# Tuning a minibinder against a DUF4375 protein

The starting design is a helical minibinder of 77 residues. It lays its third helix across a mostly helical face of its target, a DUF4375 domain-containing protein from Bacillaceae.

Target sequence: MGRLEFEDWEQRWKELFEKLEKEGYINLSSDERLWYNVRGFIDAINSGGIGSFYIDKWFENMNDTLDDLKKLEANNAIEMLNQVNELLPKGILLRDPDEISDVFANMDEQSEEFDEFLNELNEKFEEDIEDELETKLDEVVKRLLN

Starting binder: MDLRLFGMVKKKLGEEGAEAYLSVMEEAAKVPPSKELNKIVREFNYNVYKAKRKGELTLEKLKELAEKHKEEIRKLL

In silico complex, binder last:
Amino acid sequence: MGRLEFEDWEQRWKELFEKLEKEGYINLSSDERLWYNVRGFIDAINSGGIGSFYIDKWFENMNDTLDDLKKLEANNAIEMLNQVNELLPKGILLRDPDEISDVFANMDEQSEEFDEFLNELNEKFEEDIEDELETKLDEVVKRLLN
Amino acid sequence: MDLRLFGMVKKKLGEEGAEAYLSVMEEAAKVPPSKELNKIVREFNYNVYKAKRKGELTLEKLKELAEKHKEEIRKLL
């Protein structure tokens, strides 16, 4: 059982984005939403680390993403997000996503300890979390590829 | 490579920006995979995201970031 390849899912992903544009996020099916949110989480971390997830506004669906990770039983990924969220200013995650992105980016520039903490999380993700997430996500995507 | 970030760079800064961004990825391809390489590429992408968020992502800034991180990659050769 190998990993899904781009060619396996490309057309279905395109259909997901067409549905998102035409019908809106709220109308995605449970599996479609999970794919969208978890893929966004993984891609952001693989690109610029966990900090990119917050700066690129993927956290707009934070509660949904946490619920979707729970459906995958991805407890280590959930813990990772909770550890970062606990360090942010109180109540910031309930505000305008643009404000949260600005606060996060400024905290990173002002604290060497915060930056090193994020780097440790990025390494843990690469070593311990990513492969499990990709495997579990593939099982959801396979259901959608009918 | 982060296709979303690349697409944004190309749209915002044109072909010259796209070339500057790709030059980092091309330099990274010359080096065997490692945690050190991964960290440098992540830092480059993160710095591009930050510059964009602050309204500071110009062609000059992107070229500056690209040369900085390519220099770090070359030290791994």
């Amino acid at each position: 059982m190998g990993r899904l390849e781009f060619e396996d899912w490309e057309q279905r992903w395109k259909e997901l984005f067409e549905k998102l544009e035409k019908e809106g996020y709220i109308n995605l099916s449970s599996d479609e939403r999970l794919w969208y949110n978890v893929r966004g989480f993984i891609d952001a971390i693989n690109s610029g680390g966990i900090g990119s997830f917050y700066i690129d506004k993927w956290f707009e669906n934070m509660n949904d993403t946490l619920d979707d990770l729970k459906k995958l039983e991805a407890n280590n990924a959930i813990e990772m997000l909770n550890q970062v969220n606990e360090l942010l200013p109180k109540g910031i995650l309930l505000r305008d996503p643009d404000e949260i992105s600005d606060v996060f980016a400024n905290m990173d520039e002002q604290s060497e300890e915060f930056d090193e903490f994020l780097n440790e999380l990025n390494e843990k993700f690469e070593e311990d979390i990513e492969d499990e997430l990709e495997t579990k996500l593939d099982e959801v995507v396979k259901r959608l590829l009918n | 490579m982060d296709l979303r970030l690349f697409g944004m760079v190309k749209k915002k800064l044109g072909e010259e920006g796209a070339e500057a961004y790709l030059s980092v990825m091309e330099e990274a391809a010359k080096v065997p995979p490692s945690k050190e390489l991964n960290k440098i590429v992540r830092e480059f992408n993160y710095n591009v995201y930050k510059a964009k968020r602050k309204g500071e992502l110009t062609l000059e800034k992107l070229k500056e970031l690209a040369e900085k991180h390519k220099e770090e990659i070359r030290k791994l050769l």

At the center, the binder's Tyr46 rests against the target's glycine-rich stretch, flanked by arginines and lysines that pair with target acids. Near the binder's N-terminus, Asp2 and Arg4 also reach across. Every structure and outcome here is computed, with no binding experiment behind it. Each candidate is compared with the baseline, the best design up to that point.

## The first helix and the main binding face

Binder Gly7, in the first helix, has no lasting contact with the target. Would Gly7→Ala outcompete the baseline?

Result: Plausibly not; the predictions are about evenly matched. Ala7 is no more engaged than glycine, and a new contact between binder Lys50 and target Ile55 brings no evident benefit. The edit is not kept.

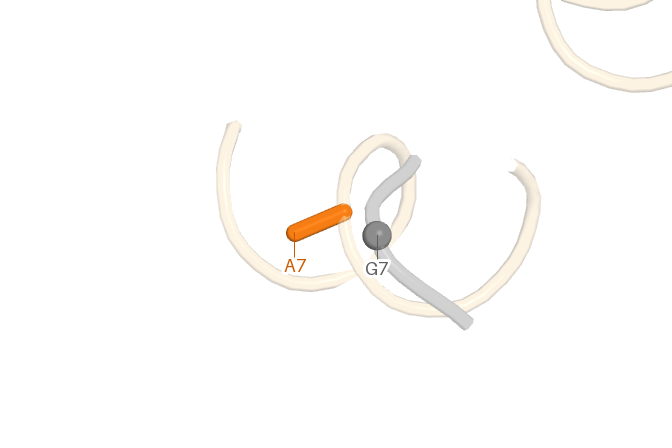
Gly7→Ala, with no target residue near enough to draw; close-ups show old side chains in gray, new ones in orange and target residues in blue. Each close-up shows one of several predicted models, with close polar atoms joined by dashes; the text counts only contacts that most of the models share.

Binder Asp2 hydrogen-bonds to target Ser47, and binder Lys35 pairs with Glu127. Tyr46 covers the target's Gly48, Gly51, Ser52 and Ile55 and hydrogen-bonds to Asp108, while Tyr49 leans on Ser52 and Asp56. Where does Asp2→Ala + Lys35→Arg + Tyr46→Ile + Tyr49→Phe stand?

Result: Behind the baseline in predicted binding, with no reliable placement on the target. Isoleucine has neither tyrosine's flat ring nor its hydroxyl, a plausible cause, though any of the four edits could contribute.

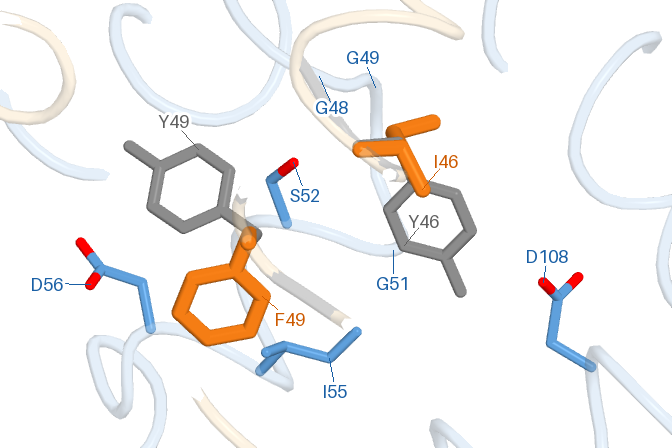
Tyr46→Ile and Tyr49→Phe overlaid on the baseline pose, near target Gly48, Gly51, Ser52, Ile55, Asp56 and Asp108.

Binder Arg4 touches target Trp58, while Arg42, in the third helix, lies against Gly48 and forms a salt bridge with Glu126. Does Arg4→Ala + Arg42→Leu give the target a stronger partner?

Result: No, a weaker one is predicted, and its position is uncertain. Leucine cannot pair with an acid and alanine has little reach, so either loss may matter.

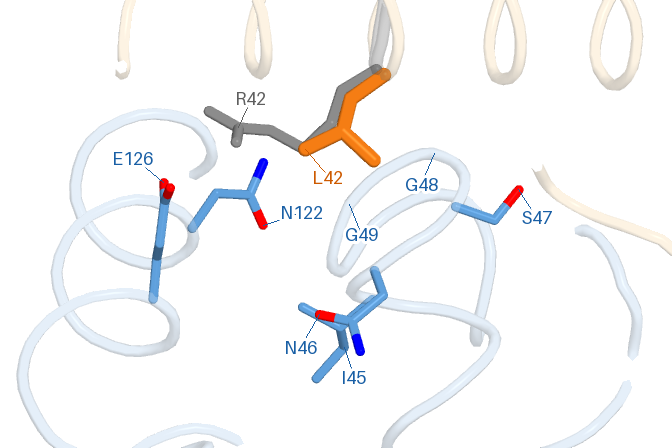
Arg42→Leu overlaid on the baseline pose, near target Asn46, Ser47, Gly48 and Glu126.

Also in the third helix, Lys39 grazes target Asn119 and Lys54 pairs with Glu109. Does Lys39→Asp + Lys54→Glu gain or lose affinity?

Result: It loses predicted affinity, and no dependable complex emerges. Two positive charges turn negative opposite an acidic surface, so repulsion is a reasonable inference.

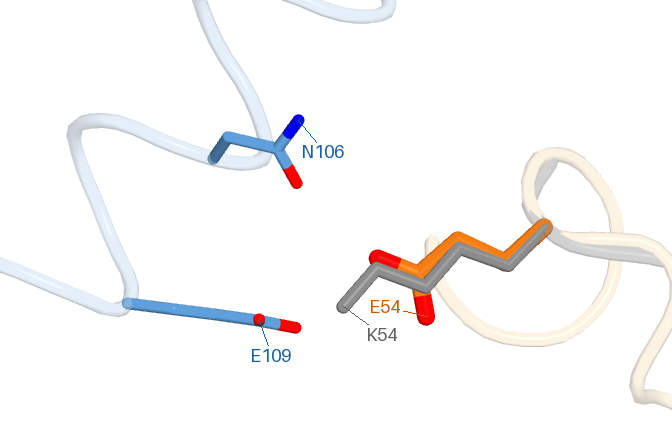
Lys54→Glu overlaid on the baseline pose, near target Asn106 and Glu109.

## The charged side chains of the third helix

Binder Arg53 forms salt bridges with target Asp98 and Asp102, hydrogen-bonds to the Asp98 backbone and touches Ile55 and Ser101. It also sits near the target's positive Lys57. Could Arg53→Met cost the binder some grip?

Result: No, the modelled grip stays about as before. Met53 rests against target Ile55 and Asp102. Relief from the nearby like charge may offset the lost salt bridges. The baseline stays unchanged.

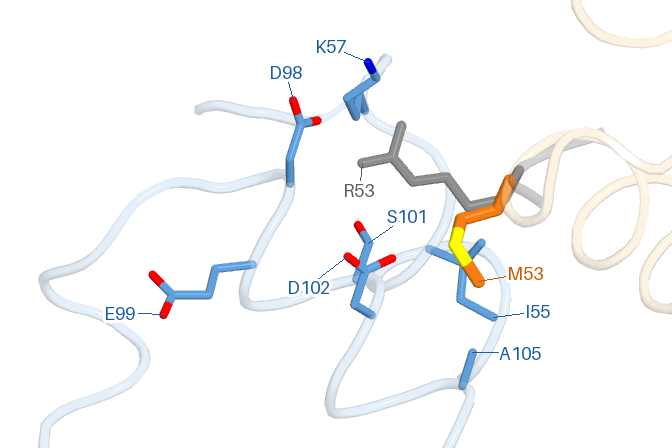
Arg53→Met among target Ile55, Lys57, Asp98, Ser101 and Asp102.

Return to binder Arg42, which touches target Gly48 and pairs with Glu126. Would Arg42→Phe outcompete the baseline?

Result: No, it is expected to lose, and it finds no convincing pose. This single edit suggests that nonpolar bulk cannot replace arginine's reach and charge, in keeping with the leucine candidate.

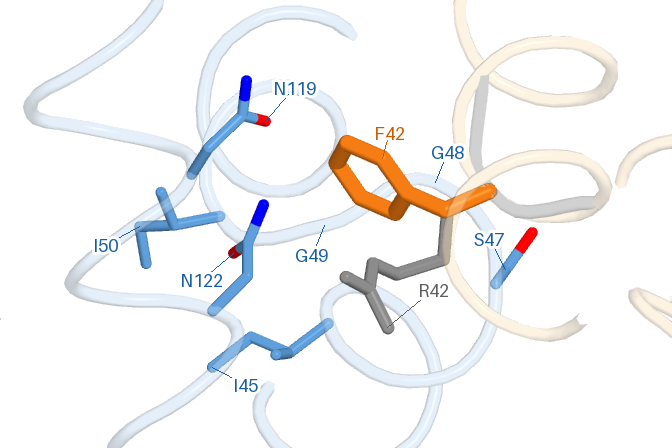
Arg42→Phe overlaid on the baseline pose, near target Ser47, Gly48, Asn119 and Asn122.

Binder Lys35 pairs with target Glu127, and binder Lys50 with Asp108. Where does Lys35→Ala + Lys50→Tyr stand?

Result: Behind the baseline, by prediction, with its docking unresolved. Neither replacement can form a salt bridge, which probably matters, but their shares cannot be separated.

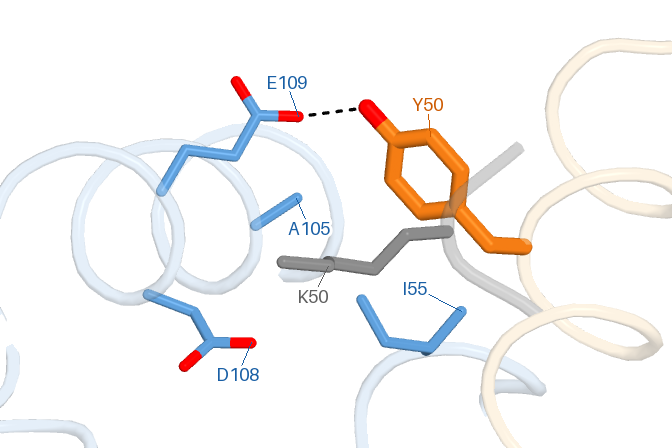
Lys50→Tyr near target Ile55, Ala105, Asp108 and Glu109.

Binder Tyr49 lies against target Ser52 and Asp56, next door to the lysine that pairs with Asp108. Does Tyr49→Phe + Lys50→Gly make a stronger partner?

Result: No, the prediction is a weaker one, without a trustworthy pose. Glycine removes the charge and tends to destabilize helices, so the missing tyrosine hydroxyl need not be responsible.

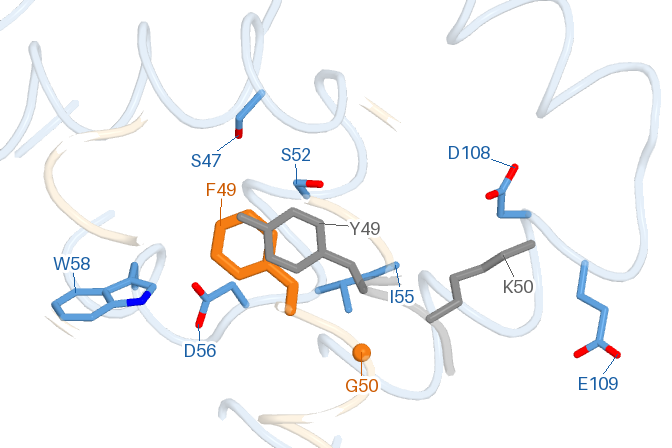
Tyr49→Phe and Lys50→Gly near target Ser52, Ile55, Asp56 and Asp108.

Now take binder Lys50 alone, with its salt bridge to target Asp108. Does Lys50→Glu gain or lose affinity?

Result: Computed affinity falls, and the binder's placement becomes unreliable. Glutamate would face the target's Asp108, with Glu109 nearby. Together with the tyrosine and glycine candidates, this suggests a preference for positive charge here.

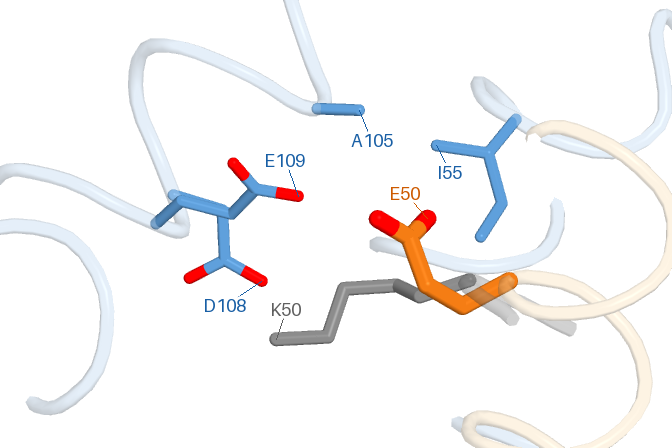
Lys50→Glu near target Ile55, Ala105, Asp108 and Glu109.

## Around the target's Ser47 and Trp58

Binder Arg4 touches target Trp58, and binder Asn38 hydrogen-bonds to Glu126. Val41 brushes the target's Ser47, whose backbone hydrogen-bonds with binder Asn45. Could Arg4→Met + Asn38→Ser + Val41→Tyr + Asn45→Ser cost some grip?

Result: Yes, the predicted grip loosens, leaving no well-defined complex. The serines may be too short to preserve the asparagines' hydrogen bonds, although the other edits could also be responsible.

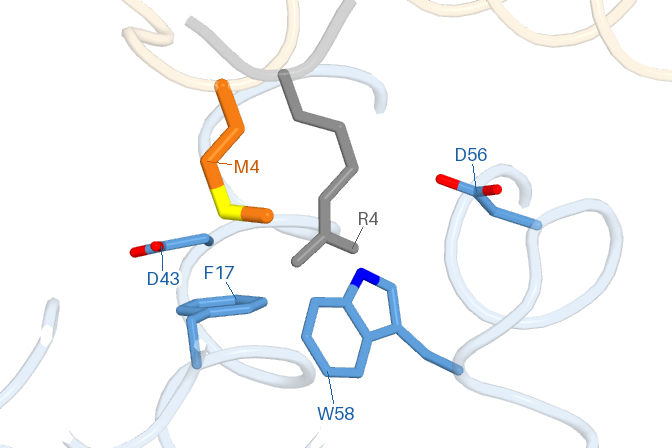
Arg4→Met near target Phe17, Asp43, Asp56 and Trp58.

Binder Asp2, in the N-terminal loop, nestles against target Ser47 and hydrogen-bonds to it. Would Asp2→Gln outcompete the baseline?

Result: No, it would plausibly lose, and the model cannot place it securely. Glutamine can form hydrogen bonds too, but it is longer and neutral, so exact geometry or charge may count.

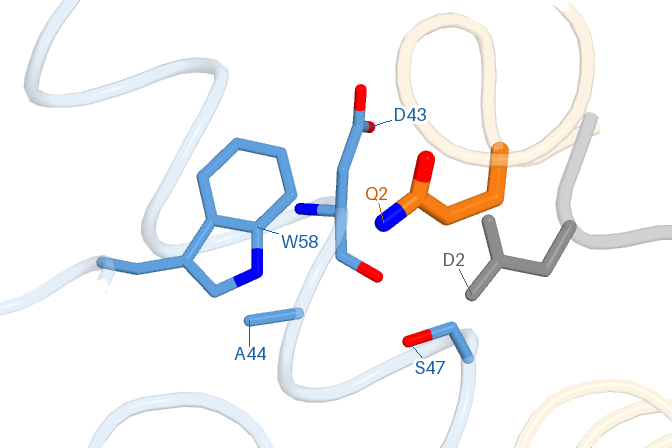
Asp2→Gln near target Asp43, Ala44, Ser47 and Trp58.

Stay with that hydrogen bond between binder Asp2 and target Ser47. Where does Asp2→Tyr stand?

Result: Behind the baseline in the prediction, again with an unsettled pose. Alanine, glutamine and tyrosine all lack aspartate's short-reaching carboxylate, which appears well suited to the serine.

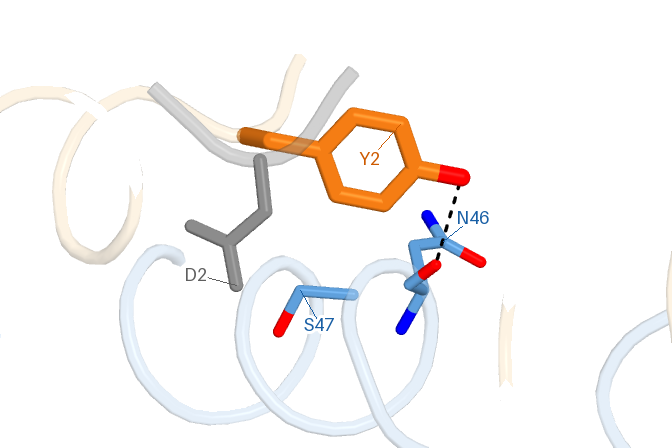
Asp2→Tyr near target Asn46 and Ser47.

Consider again binder Arg4, against target Trp58, and binder Arg42, against Gly48 and Glu126. Does Arg4→Lys + Arg42→Leu make a stronger partner?

Result: No, a weaker one is expected, with no credible docking. Keeping a positive charge at position 4 does not rescue the leucine variant. Losing Arg42 is the likelier cause, given the phenylalanine result, though lysine is untested alone.

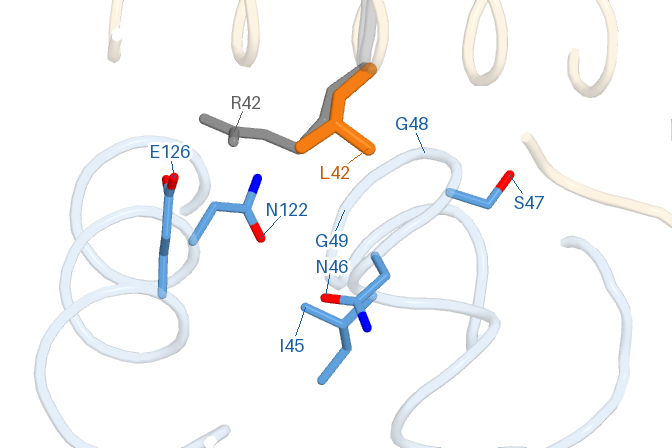
Arg42→Leu overlaid on the baseline pose, beside target Asn46, Ser47, Gly48 and Glu126.

## The middle of the interface and its surroundings

Binder Met25, in the second helix, makes no sustained target contact, while Tyr49 leans on target Ser52 and Asp56. Does Met25→Phe + Tyr49→Leu gain or lose affinity?

Result: It gains a great deal of predicted affinity and becomes the baseline. Leu49 keeps both contacts and adds target Ile55, so a compact branched side chain may fit better than a ring. Phe25 does not engage the target but could affect the binder's fold, so neither edit earns sole credit.

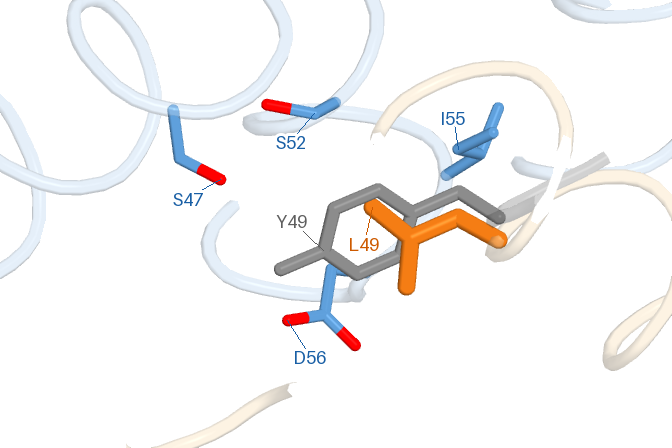
Tyr49→Leu near target Ser47, Ser52, Ile55 and Asp56.

Binder Val41, in the third helix, only skims target Ser47. Could Val41→Lys cost some grip?

Result: No, the modelled grip tightens, and Lys41 is carried forward. It too only skims Ser47, so the contacts do not explain the gain. Added positive charge near an acidic target is one possibility.

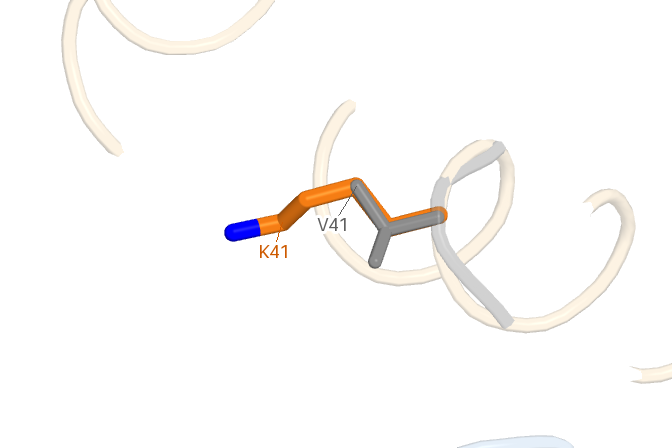
Val41→Lys, with no target residue near enough to draw.

In this baseline, binder Arg4 forms a salt bridge with target Asp56, and binder Asn45 hydrogen-bonds to Ser47, including its backbone. Would Arg4→Gln + Asn45→Glu outcompete it?

Result: No, it is predicted to lose by a wide margin, and its pose is in doubt. Glutamine gives up the charge pair, while glutamate's side chain cannot donate hydrogen bonds as asparagine's does. Either change could be costly.

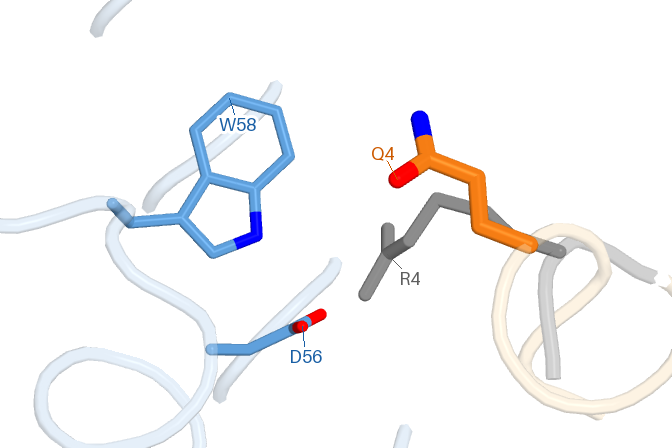
Arg4→Gln overlaid on the baseline pose, near target Asp56 and Trp58.

## The outer helices and the binding face

Binder Leu62 and Lys75 sit in the fourth helix, neither in regular contact with the target. Where does Leu62→Val + Lys75→Ala stand?

Result: Ahead of the baseline in predicted binding, so both edits stay. Neither new residue engages the target, and binder Arg42 loses a contact it had acquired with target Asn46. The interface offers no explanation for the gain.

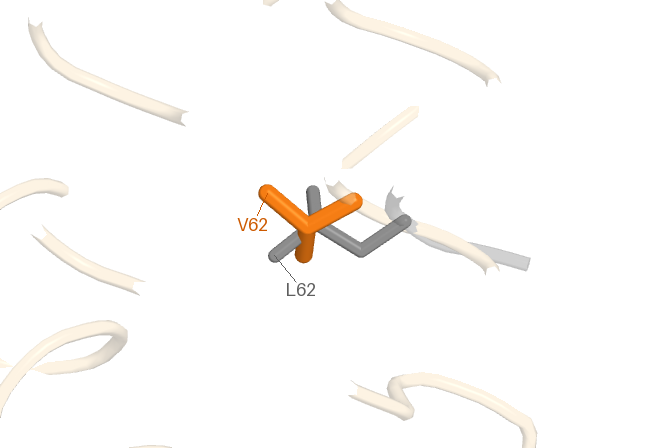
Leu62→Val, with no target residue near enough to draw.

Binder Leu3 and Lys10, in the first helix, and Lys63, in the fourth, have no persistent target contacts. Arg53 still pairs with target Asp98 and Asp102 and touches Ser101. Does Leu3→Glu + Lys10→Glu + Arg53→Val + Lys63→Arg make a stronger partner?

Result: Yes, a stronger one is predicted, and all four edits are kept. Val53 sits against target Ser101 and Asp102, while the other three remain unengaged. Binder Arg42 regains target Asn46, and Lys35 loses its close packing with Glu127 but keeps the salt bridge. As with methionine, Arg53's salt bridges look dispensable, though the gain cannot be assigned to valine.

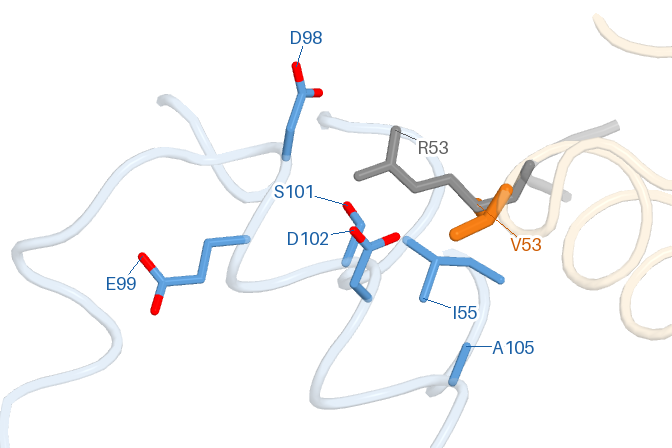
Arg53→Val among target Ile55, Asp98, Ser101 and Asp102.

Binder Tyr46 still covers target Gly48, Gly51, Ser52 and Ile55 and hydrogen-bonds to Asp108. Does Tyr46→Arg gain or lose affinity?

Result: It loses much of its predicted affinity, and no reliable pose remains. Glycines leave backbone exposed for a flat ring to lie on. Arginine might pair with Asp108, but like isoleucine, it probably cannot reproduce that fit.

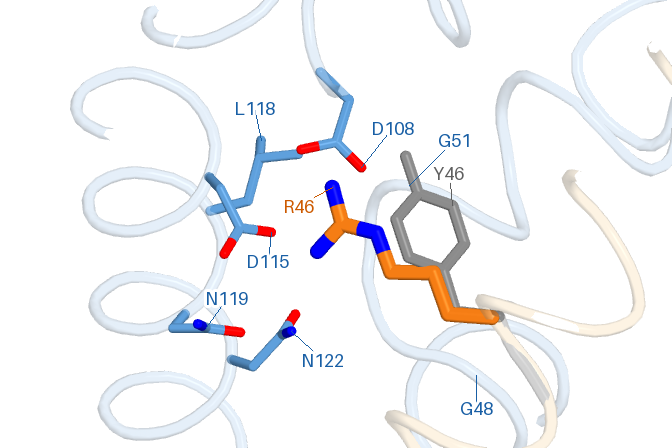
Tyr46→Arg overlaid on the baseline pose, near target Gly48, Gly51, Asp108 and Leu118.

## What the target asks of a binder

The best design overall carries Leu3→Glu + Lys10→Glu + Met25→Phe + Val41→Lys + Tyr49→Leu + Arg53→Val + Leu62→Val + Lys63→Arg + Lys75→Ala. It is predicted to bind far better than the start, with a confidently modelled interface.

Final binder: MDERLFGMVEKKLGEEGAEAYLSVFEEAAKVPPSKELNKIKREFNYNVLKAKVKGELTLEKVRELAEKHKEEIRALL

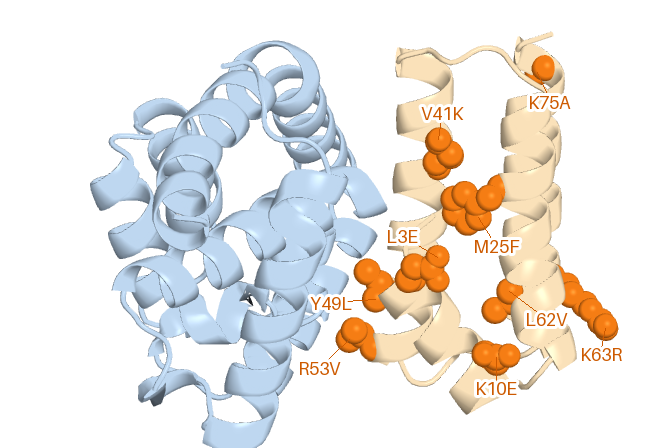
The whole final complex, with the target pale blue, the binder pale orange and side chains that differ from the start as orange spheres.

At the center, the predictions favor tyrosine at binder position 46, its ring over the target's Gly48 and Gly51 and its hydroxyl toward Asp108. Compact nonpolar residues suit positions 49, against target Ser52, Ile55 and Asp56, and 53, against Ser101 and Asp102, though both arrive alongside other edits. The target's Ser47 is served by short polar side chains, the binder's Asp2 and Asn45.

Around this center, the predictions favor positive charge. Single edits support binder Arg42, opposite target Glu126, and Lys50, opposite Asp108, as well as Lys41, which has no clear partner. Combined edits give weaker support for keeping binder Arg4 with target Asp56, Lys35 with Glu127, Lys54 with Glu109, and the hydrogen bond from Asn38 to Glu126.

The changes to avoid, by these predictions, are replacing the binder's Tyr46 or Asp2, making position 42 nonpolar, and placing acids where the third helix faces the target's own.